Client: The target is a nucleotidyltransferase family protein from Oligoflexus: MAIKISFDAQQLQEFCEEQKVKRLALFGSVLRDDFSPNSDIDVLVEFEEGQTPSLLWWPDMLERLSKIFGGRKVDLVTLKSLNPRLKPIVLAEAVNQYVQKR

The starting binder is a nanobody: QVQLVETGGGLVQPGGSLRLSCTASGFISIGSVRTWYRQAPGKQRELVAVILNADGATNYTDSVRGRFTISRDNTKNMVYLQMNSLKPEDTAVYYCNVNRDSSWGQGTQVTVSS

Predicted structure:
Amino acid sequence: MAIKISFDAQQLQEFCEEQKVKRLALFGSVLRDDFSPNSDIDVLVEFEEGQTPSLLWWPDMLERLSKIFGGRKVDLVTLKSLNPRLKPIVLAEAVNQYVQKR
Amino acid sequence: QVQLVETGGGLVQPGGSLRLSCTASGFISIGSVRTWYRQAPGKQRELVAVILNADGATNYTDSVRGRFTISRDNTKNMVYLQMNSLKPEDTAVYYCNVNRDSSWGQGTQVTVSS
């Protein structure tokens, strides 16, 4: 499935390595034809076990991701924070942009 | 775009309490982070408290932990900061934010002085 945005993949890789991300995927409107210049970027993230960043870092983390995605607002969710009713829907559509090698 | 208005500040004595409110216009998504910052004269704006919109998880800087409580009411698009056991060093203009947006409200002044 084609994503509707281009971004700096090397910056995303560096971010994921620094933050101990196991998996980062895009979902939502960025995958669809209704994606617009005003659309947010919906990001699903999974961190390495025990490596979830402090919530105090969360605003800075969103700012860094926003810069990677061309200044767009980023909605960042973790698997643990997803509503159980939404989890299978999001997981079925999400398209990986980074998967940790091992 | 989201417009933010902070209210609830004032003058209190040390040990007192205040409750700040943040009203927001516009849509705030489930994946958003809601925050309170403060800025004392001559200092940089510093983060105080964080709440995740999705599940309500919170964290605080060490200087306010145990004294301040952030909470949200998603049905009213509101975020609050309950400030107890106030100290003179809590004197600052307090600002709320969403996702570290570059647009800031006017803030609300909190002054703790005898």
């Amino acid at each position: 499935m084609a994503i509707k945005i281009s971004f700096d993949a090397q910056q995303l890789q560096e971010f994921c390595e620094e933050q101990k991300v196991k998996r980062l995927a895009l979902f939502g409107s960025v995958l669809r034809d209704d994606f617009s210049p005003n659309s947010d970027i919906d990001v699903l993230v999974e961190f390495e076990e025990g490596q979830t960043p402090s919530l105090l870092w969360w605003p800075d983390m969103l700012e860094r991701l926003s810069k990677i995605f061309g200044g767009r607002k980023v909605d960042l969710v973790t698997l643990k924070s997803l509503n159980p009713r939404l989890k299978p829907i999001v997981l079925a559509e999400a398209v990986n942009q980074y998967v940790q090698k091992r | 775009q989201v417009q933010l208005v902070e209210t609830g500040g004032g003058l209190v004595q040390p040990g007192g309490s205040l409750r700040l409110s943040c009203t927001a216009s516009g849509f705030i998504s489930i994946g958003s982070v809601r925050t309170w910052y403060r800025q004392a004269p001559g200092k940089q704006r510093e983060l105080v408290a964080v709440i995740l919109n999705a599940d309500g998880a919170t964290n605080y800087t060490d200087s306010v932990r145990g004294r301040f409580t952030i909470s949200r009411d998603n049905t009213k698009n509101m975020v609050y900061l309950q400030m107890n056991s106030l100290k003179p060093e809590d004197t600052a203009v307090y600002y709320c934010n969403v996702n570290r947006d570059s647009s800031w409200g006017q803030g609300t002044q909190v002054t703790v002085s005898s």

Where do they meet?

Consultant: Largely on a hydrophobic, helical patch formed by target L55, L56, W58, P59 and L62. With the nanobody numbered sequentially, V33 in CDR1, framework residue L47, V50, L52 and N59 in CDR2, and N99 and R100 in CDR3 cover this patch. Binder R100 also forms salt bridges with target D60 and E63. Hydrogen bonds link binder N59 to target S54, and binder S29 to D75 on a target strand.

All structures here are predicted, and each effect rests on a model's assessment of the interface, not a measurement. Each mutant is compared with the parent, the best design so far.

Client: What does T58S/N59D do in CDR2?

Consultant: The pair is computed to be favorable, and this mutant becomes the parent. Binder residue 58 only grazes target L55, before and after. Binder D59 stays against target L55 and L56 but lacks the asparagine's hydrogen bond to S54. These contacts don't explain the gain, and neither mutation can be credited alone.

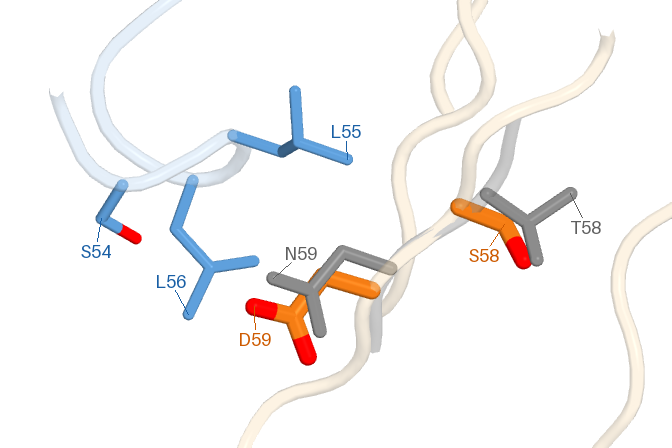
T58S/N59D beside target S54, L55 and L56, with old side chains gray, new ones orange and target residues blue. Each close-up shows one of several predicted models, with close polar atoms joined by dashes; the text goes by what most predictions agree on, which may be fewer bonds.

Client: And G31E, in CDR1?

Consultant: It is predicted to weaken binding. The glycine's backbone hydrogen-bonds to target D75. Glutamate lies against target D75 and V77, but loses that bond and brings two negative charges together. Repulsion probably outweighs the added packing.

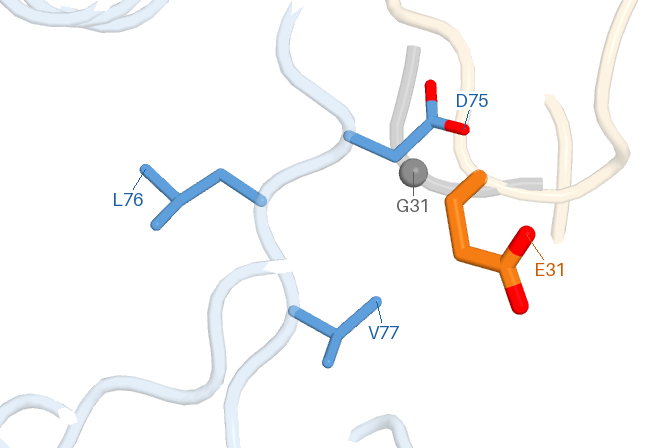
G31E with target D75, L76 and V77.

Client: What about L52G in CDR2?

Consultant: The modelled interface is about as good as before, so the parent stays. The leucine's packing against target L55 and W58 disappears, along with some nearby hydrophobic contacts. New interactions may compensate: binder G31 makes a backbone hydrogen bond to target W58, binder D59 bonds to target S54, and binder A54 meets target S81.

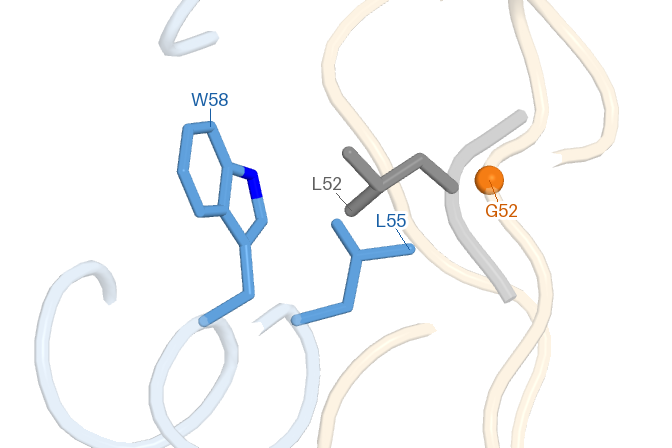
L52G with target L55 and W58.

Client: How does G31K/D59Q fare?

Consultant: It is computed to be strongly unfavorable. In the parent, these positions supply the backbone bond to target D75 and packing against target L55 and L56. The mutant cannot be placed reliably on the target, so there are no new contacts to interpret, and either mutation or both could be responsible.

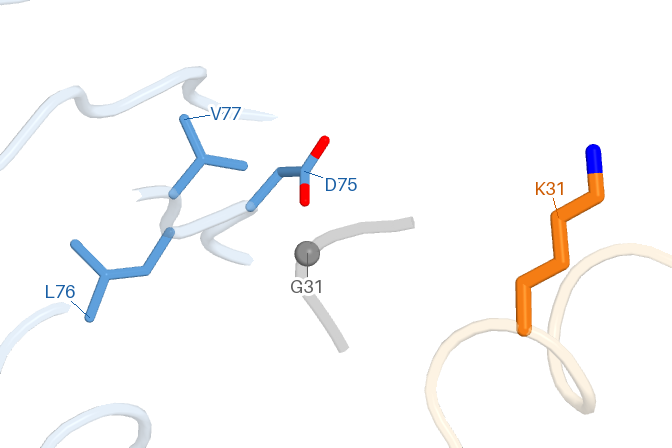
G31K overlaid on the parent's pose, with target D75, L76 and V77.

Client: And D55V/D59W, both in CDR2?

Consultant: Binding is predicted to weaken sharply. The parent's D55 only brushes target S81, while its D59 rests on target L55 and L56. Greasier side chains might seem suited to those leucines, but the mutant has no dependable binding geometry, and the cause remains unclear.

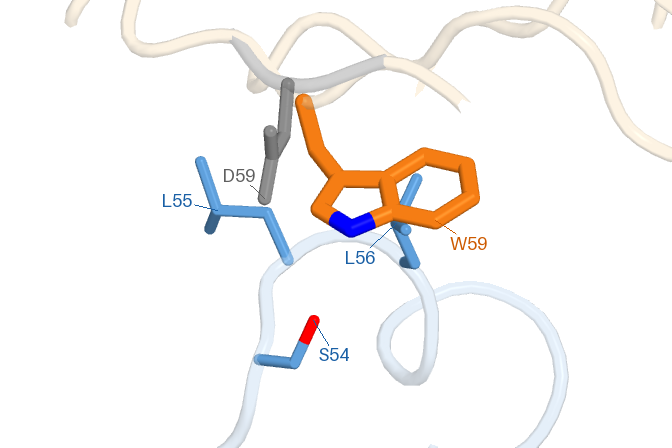
D59W overlaid on the parent's pose, with target S54, L55 and L56.

Client: What happens with S29D in CDR1?

Consultant: The modelled interface deteriorates. Serine's hydroxyl can donate a hydrogen bond to target D75. Aspartate still touches that residue, but replaces the bond with a close approach between like charges, a plausible reason for the loss.

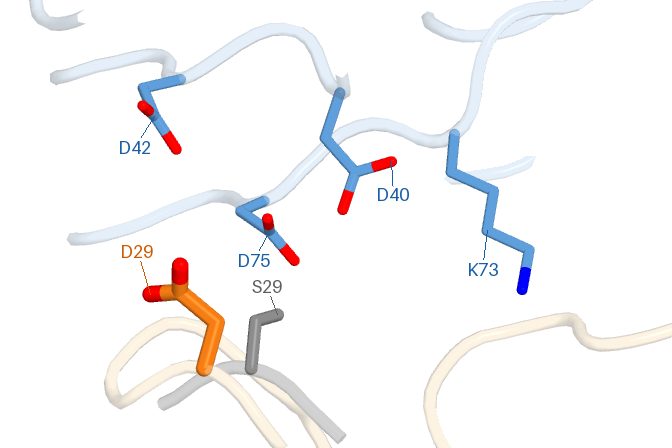
S29D with target D40, D42, K73 and D75.

Client: What about S29E/I30Y?

Consultant: Together they are computed to be unfavorable. Binder I30 hardly reaches the target, whereas the tyrosine leans on target V77 and hydrogen-bonds to the backbone of S81 and N83. However, binder E29 loses the serine's bond and sits near the target's acidic D40, D42 and D75. Repulsion may mask a useful tyrosine, but no mutant tests I30Y alone.

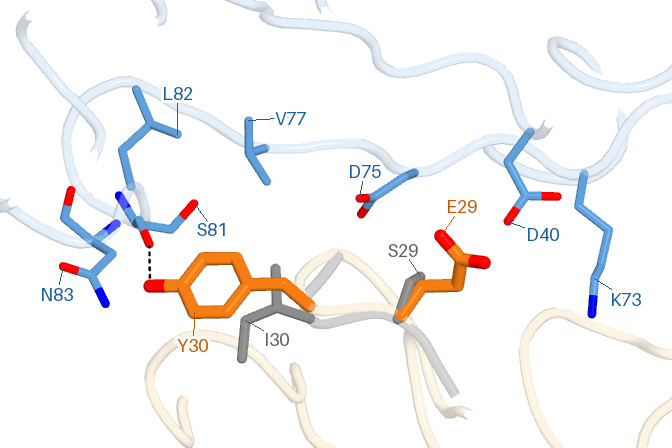
S29E/I30Y with target D40, K73, D75, V77, S81, L82 and N83.

Client: In CDR3, what does R100M do?

Consultant: This mutation is predicted to weaken binding. Methionine contacts target P59 but cannot replace the arginine's salt bridges to D60 and E63. Binder G31 also loses its bond to target D75, although binder A54 gains contact with target S81. A positive charge seems to suit this acidic edge of the patch.

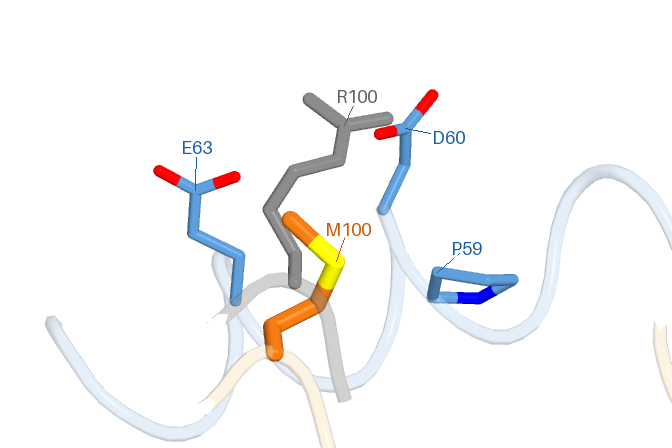
R100M with target P59, D60 and E63.

Client: And next door, N99Y?

Consultant: It is computed to be unfavorable. Asparagine touches target L62; tyrosine adds P59 and E63, with hydrogen bonds to the latter's backbone and side chain. Other contacts form too, but binder V33 and V50 leave target P59, and binder G31 loses its bond to target D75. Accommodating the ring may cost more than its new contacts return.

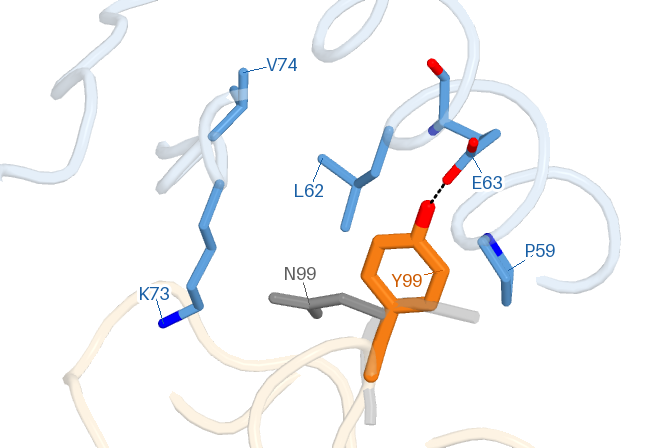
N99Y with target P59, L62, E63, K73 and V74.

Client: How does S29H compare with the parent?

Consultant: Predicted binding weakens. Histidine keeps both the hydrogen bond and the packing that serine has with target D75, so the contacts offer no clear explanation. Its greater bulk may fit less comfortably.

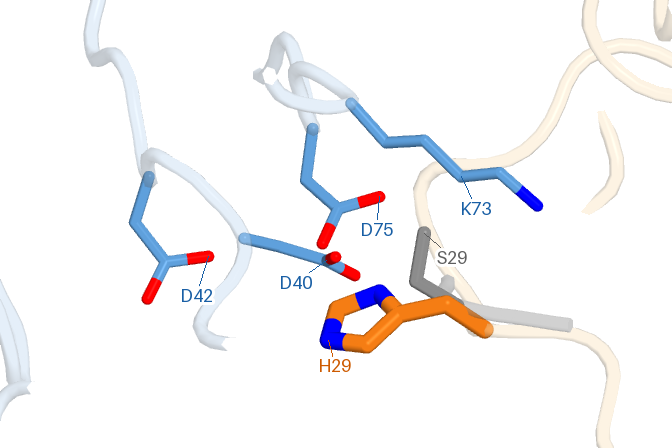
S29H with target D40, D42, K73 and D75.

Client: And S29F?

Consultant: With phenylalanine, the modelled interface deteriorates. The ring lies against target D75 but cannot offer the serine's hydrogen bond. Taken together, the acidic, histidine and phenylalanine mutants suggest that binder position 29 suits a side chain that is both small and able to donate a bond.

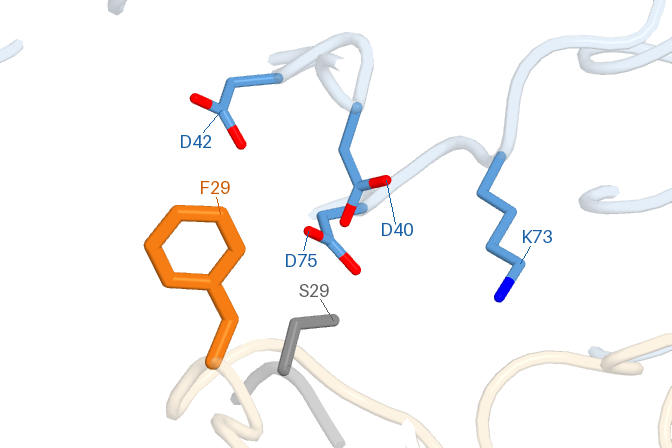
S29F with target D40, D42, K73 and D75.

Client: Back in CDR2, what about D59E?

Consultant: It is computed to be roughly neutral, and the parent keeps D59. Both acids rest against target L55 and L56, so the extra methylene appears to be tolerated without adding anything.

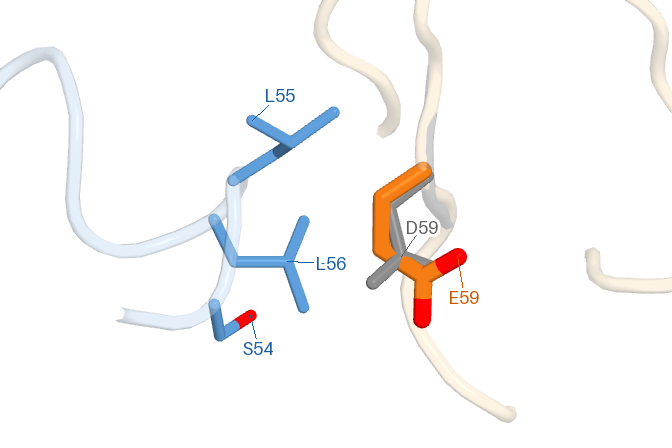
D59E with target S54, L55 and L56.

Client: What does G31F do in CDR1?

Consultant: It is predicted to strengthen binding and is carried forward. The glycine's backbone bond to target D75 gives way to a ring packed against target F27, D75, V77, L82 and L86. Binder N99 now hydrogen-bonds to D75, and binder L47 meets target P59 as binder V33 leaves it. The likely benefit is that the ring covers a mostly hydrophobic surface beyond glycine's reach, without the charge that glutamate brings.

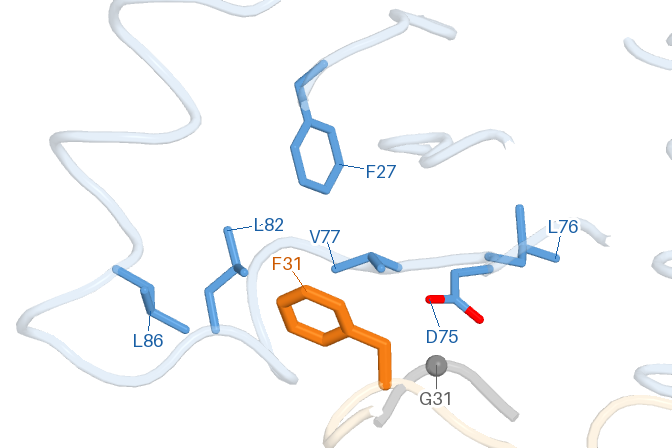
G31F with target F27, D75, L76, V77, L82 and L86.

Client: And A57F in CDR2?

Consultant: The modelled interface deteriorates severely. Alanine and phenylalanine both merely skim target L55, so direct contacts don't account for it. The ring could disturb the loop's shape, but that is conjecture.

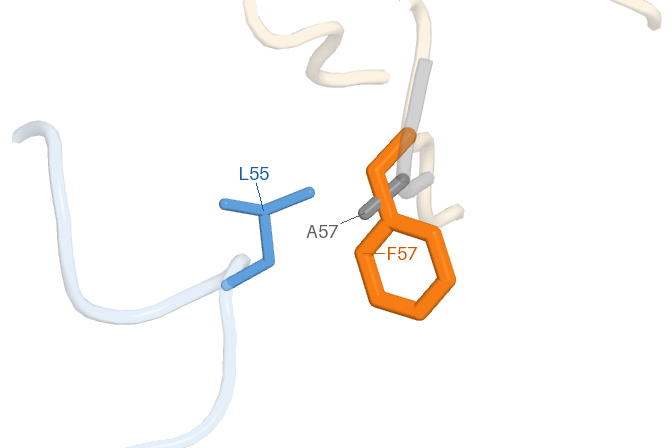
A57F with target L55.

Client: How does F31I fare?

Consultant: It is predicted to weaken binding greatly. Isoleucine retains contact with target D75 and V77 but no longer reaches F27, L82 or L86. Hydrophobicity alone seems insufficient here: a shorter, branched side chain cannot span the surface that the flat ring covers.

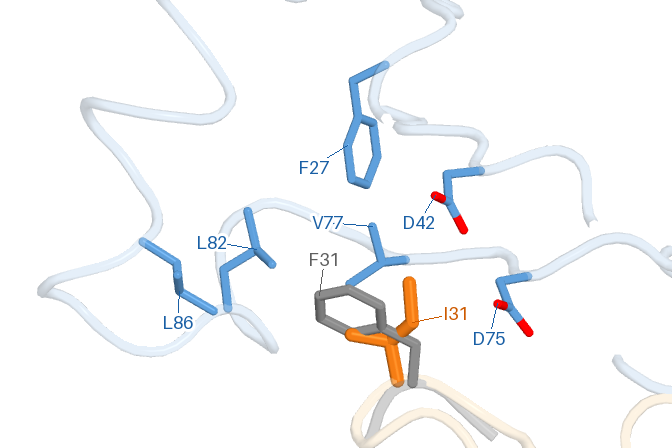
F31I with target F27, D42, D75, V77, L82 and L86.

Client: What about V33L, also in CDR1?

Consultant: The modelled interface improves, making this mutant the parent. In the preceding parent, valine packs only against target L62. Leucine reaches W58 and P59 as well, although binder D59 loses contact with target L55. The extra carbon probably lets the side chain fill the space against the helix more fully.

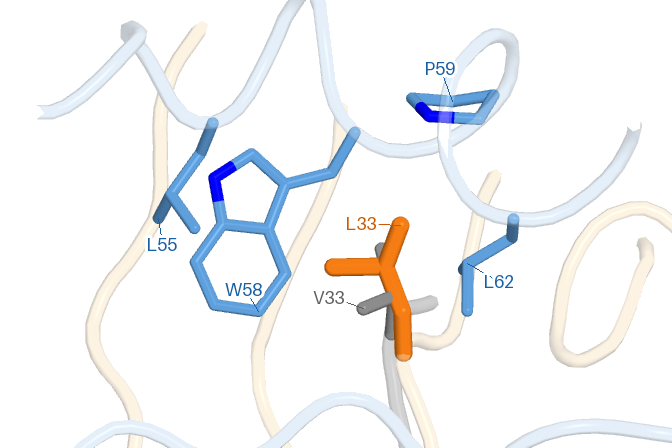
V33L with target L55, W58, P59 and L62.

Client: What does S102R do in CDR3?

Consultant: Predicted binding is essentially unchanged, so serine stays. Neither side chain makes a lasting contact with the target, and an added charge presumably offers little without a partner.

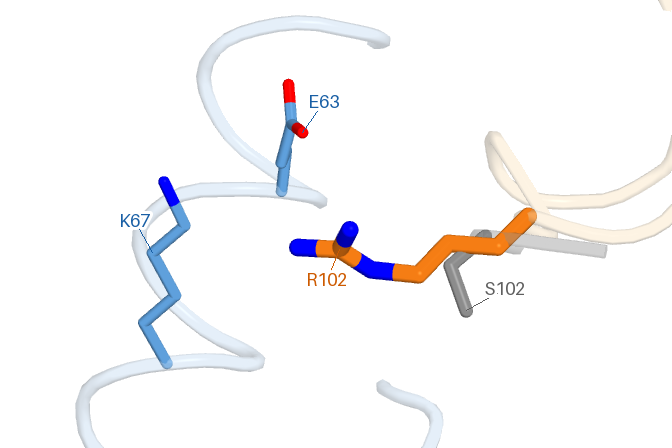
S102R with target E63 and K67.

Client: And S58A in CDR2?

Consultant: That is computed to be about neutral and is not kept. Either residue makes only glancing contact with target L55, which suggests that the hydroxyl contributes little.

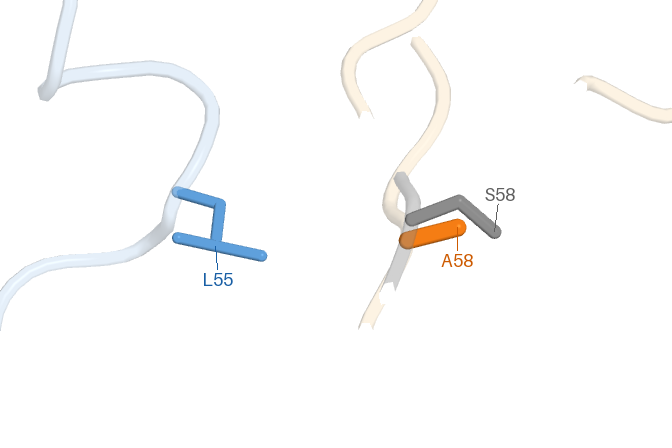
S58A with target L55.

Client: Which design is best overall?

Consultant: The one carrying G31F/V33L/T58S/N59D, which has a confidently modelled interface and is predicted to bind far more strongly than the starting nanobody: QVQLVETGGGLVQPGGSLRLSCTASGFISIFSLRTWYRQAPGKQRELVAVILNADGASDYTDSVRGRFTISRDNTKNMVYLQMNSLKPEDTAVYYCNVNRDSSWGQGTQVTVSS

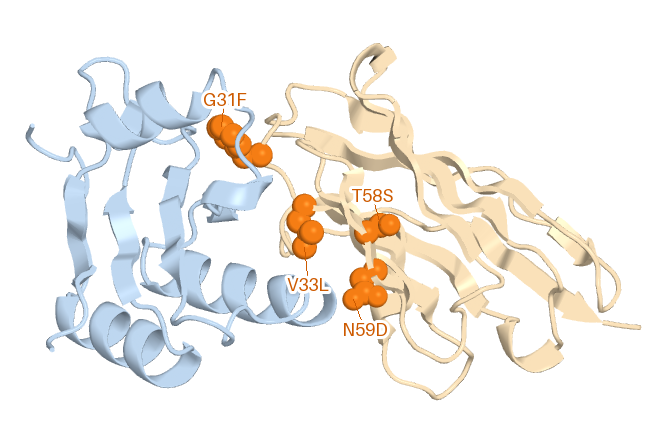
The whole final complex, with the target pale blue, the binder pale orange and the side chains of G31F/V33L/T58S/N59D as orange spheres.

Client: So what does this target want from a binder?

Consultant: The predictions favor well-fitted hydrophobic side chains on two surfaces. An aromatic ring at binder position 31 spans target F27, V77, L82 and L86, while leucine at 33 covers target W58, P59 and L62. Binder L47, V50, L52 and D59 extend the cover over target L55 and L56, though position 52 tolerates glycine and 59 tolerates glutamate.

They also favor polar partners for the target's charges. Binder S29 and N99 hydrogen-bond to target D75, N99 also bonds to the backbone of target V74, and binder D101 forms a salt bridge with target K73. Arginine is preferred to methionine at binder position 100, although in the final model it packs against target P59 and E63 without its earlier salt bridges.

On the binder, the predictions argue against acids at 29 or 31, which face target D75, against bulky replacements at 29, 57 or 99, and against trading the ring at 31 for isoleucine. Added size appears to pay where it reaches hydrophobic target surface while nearby polar groups keep suitable partners.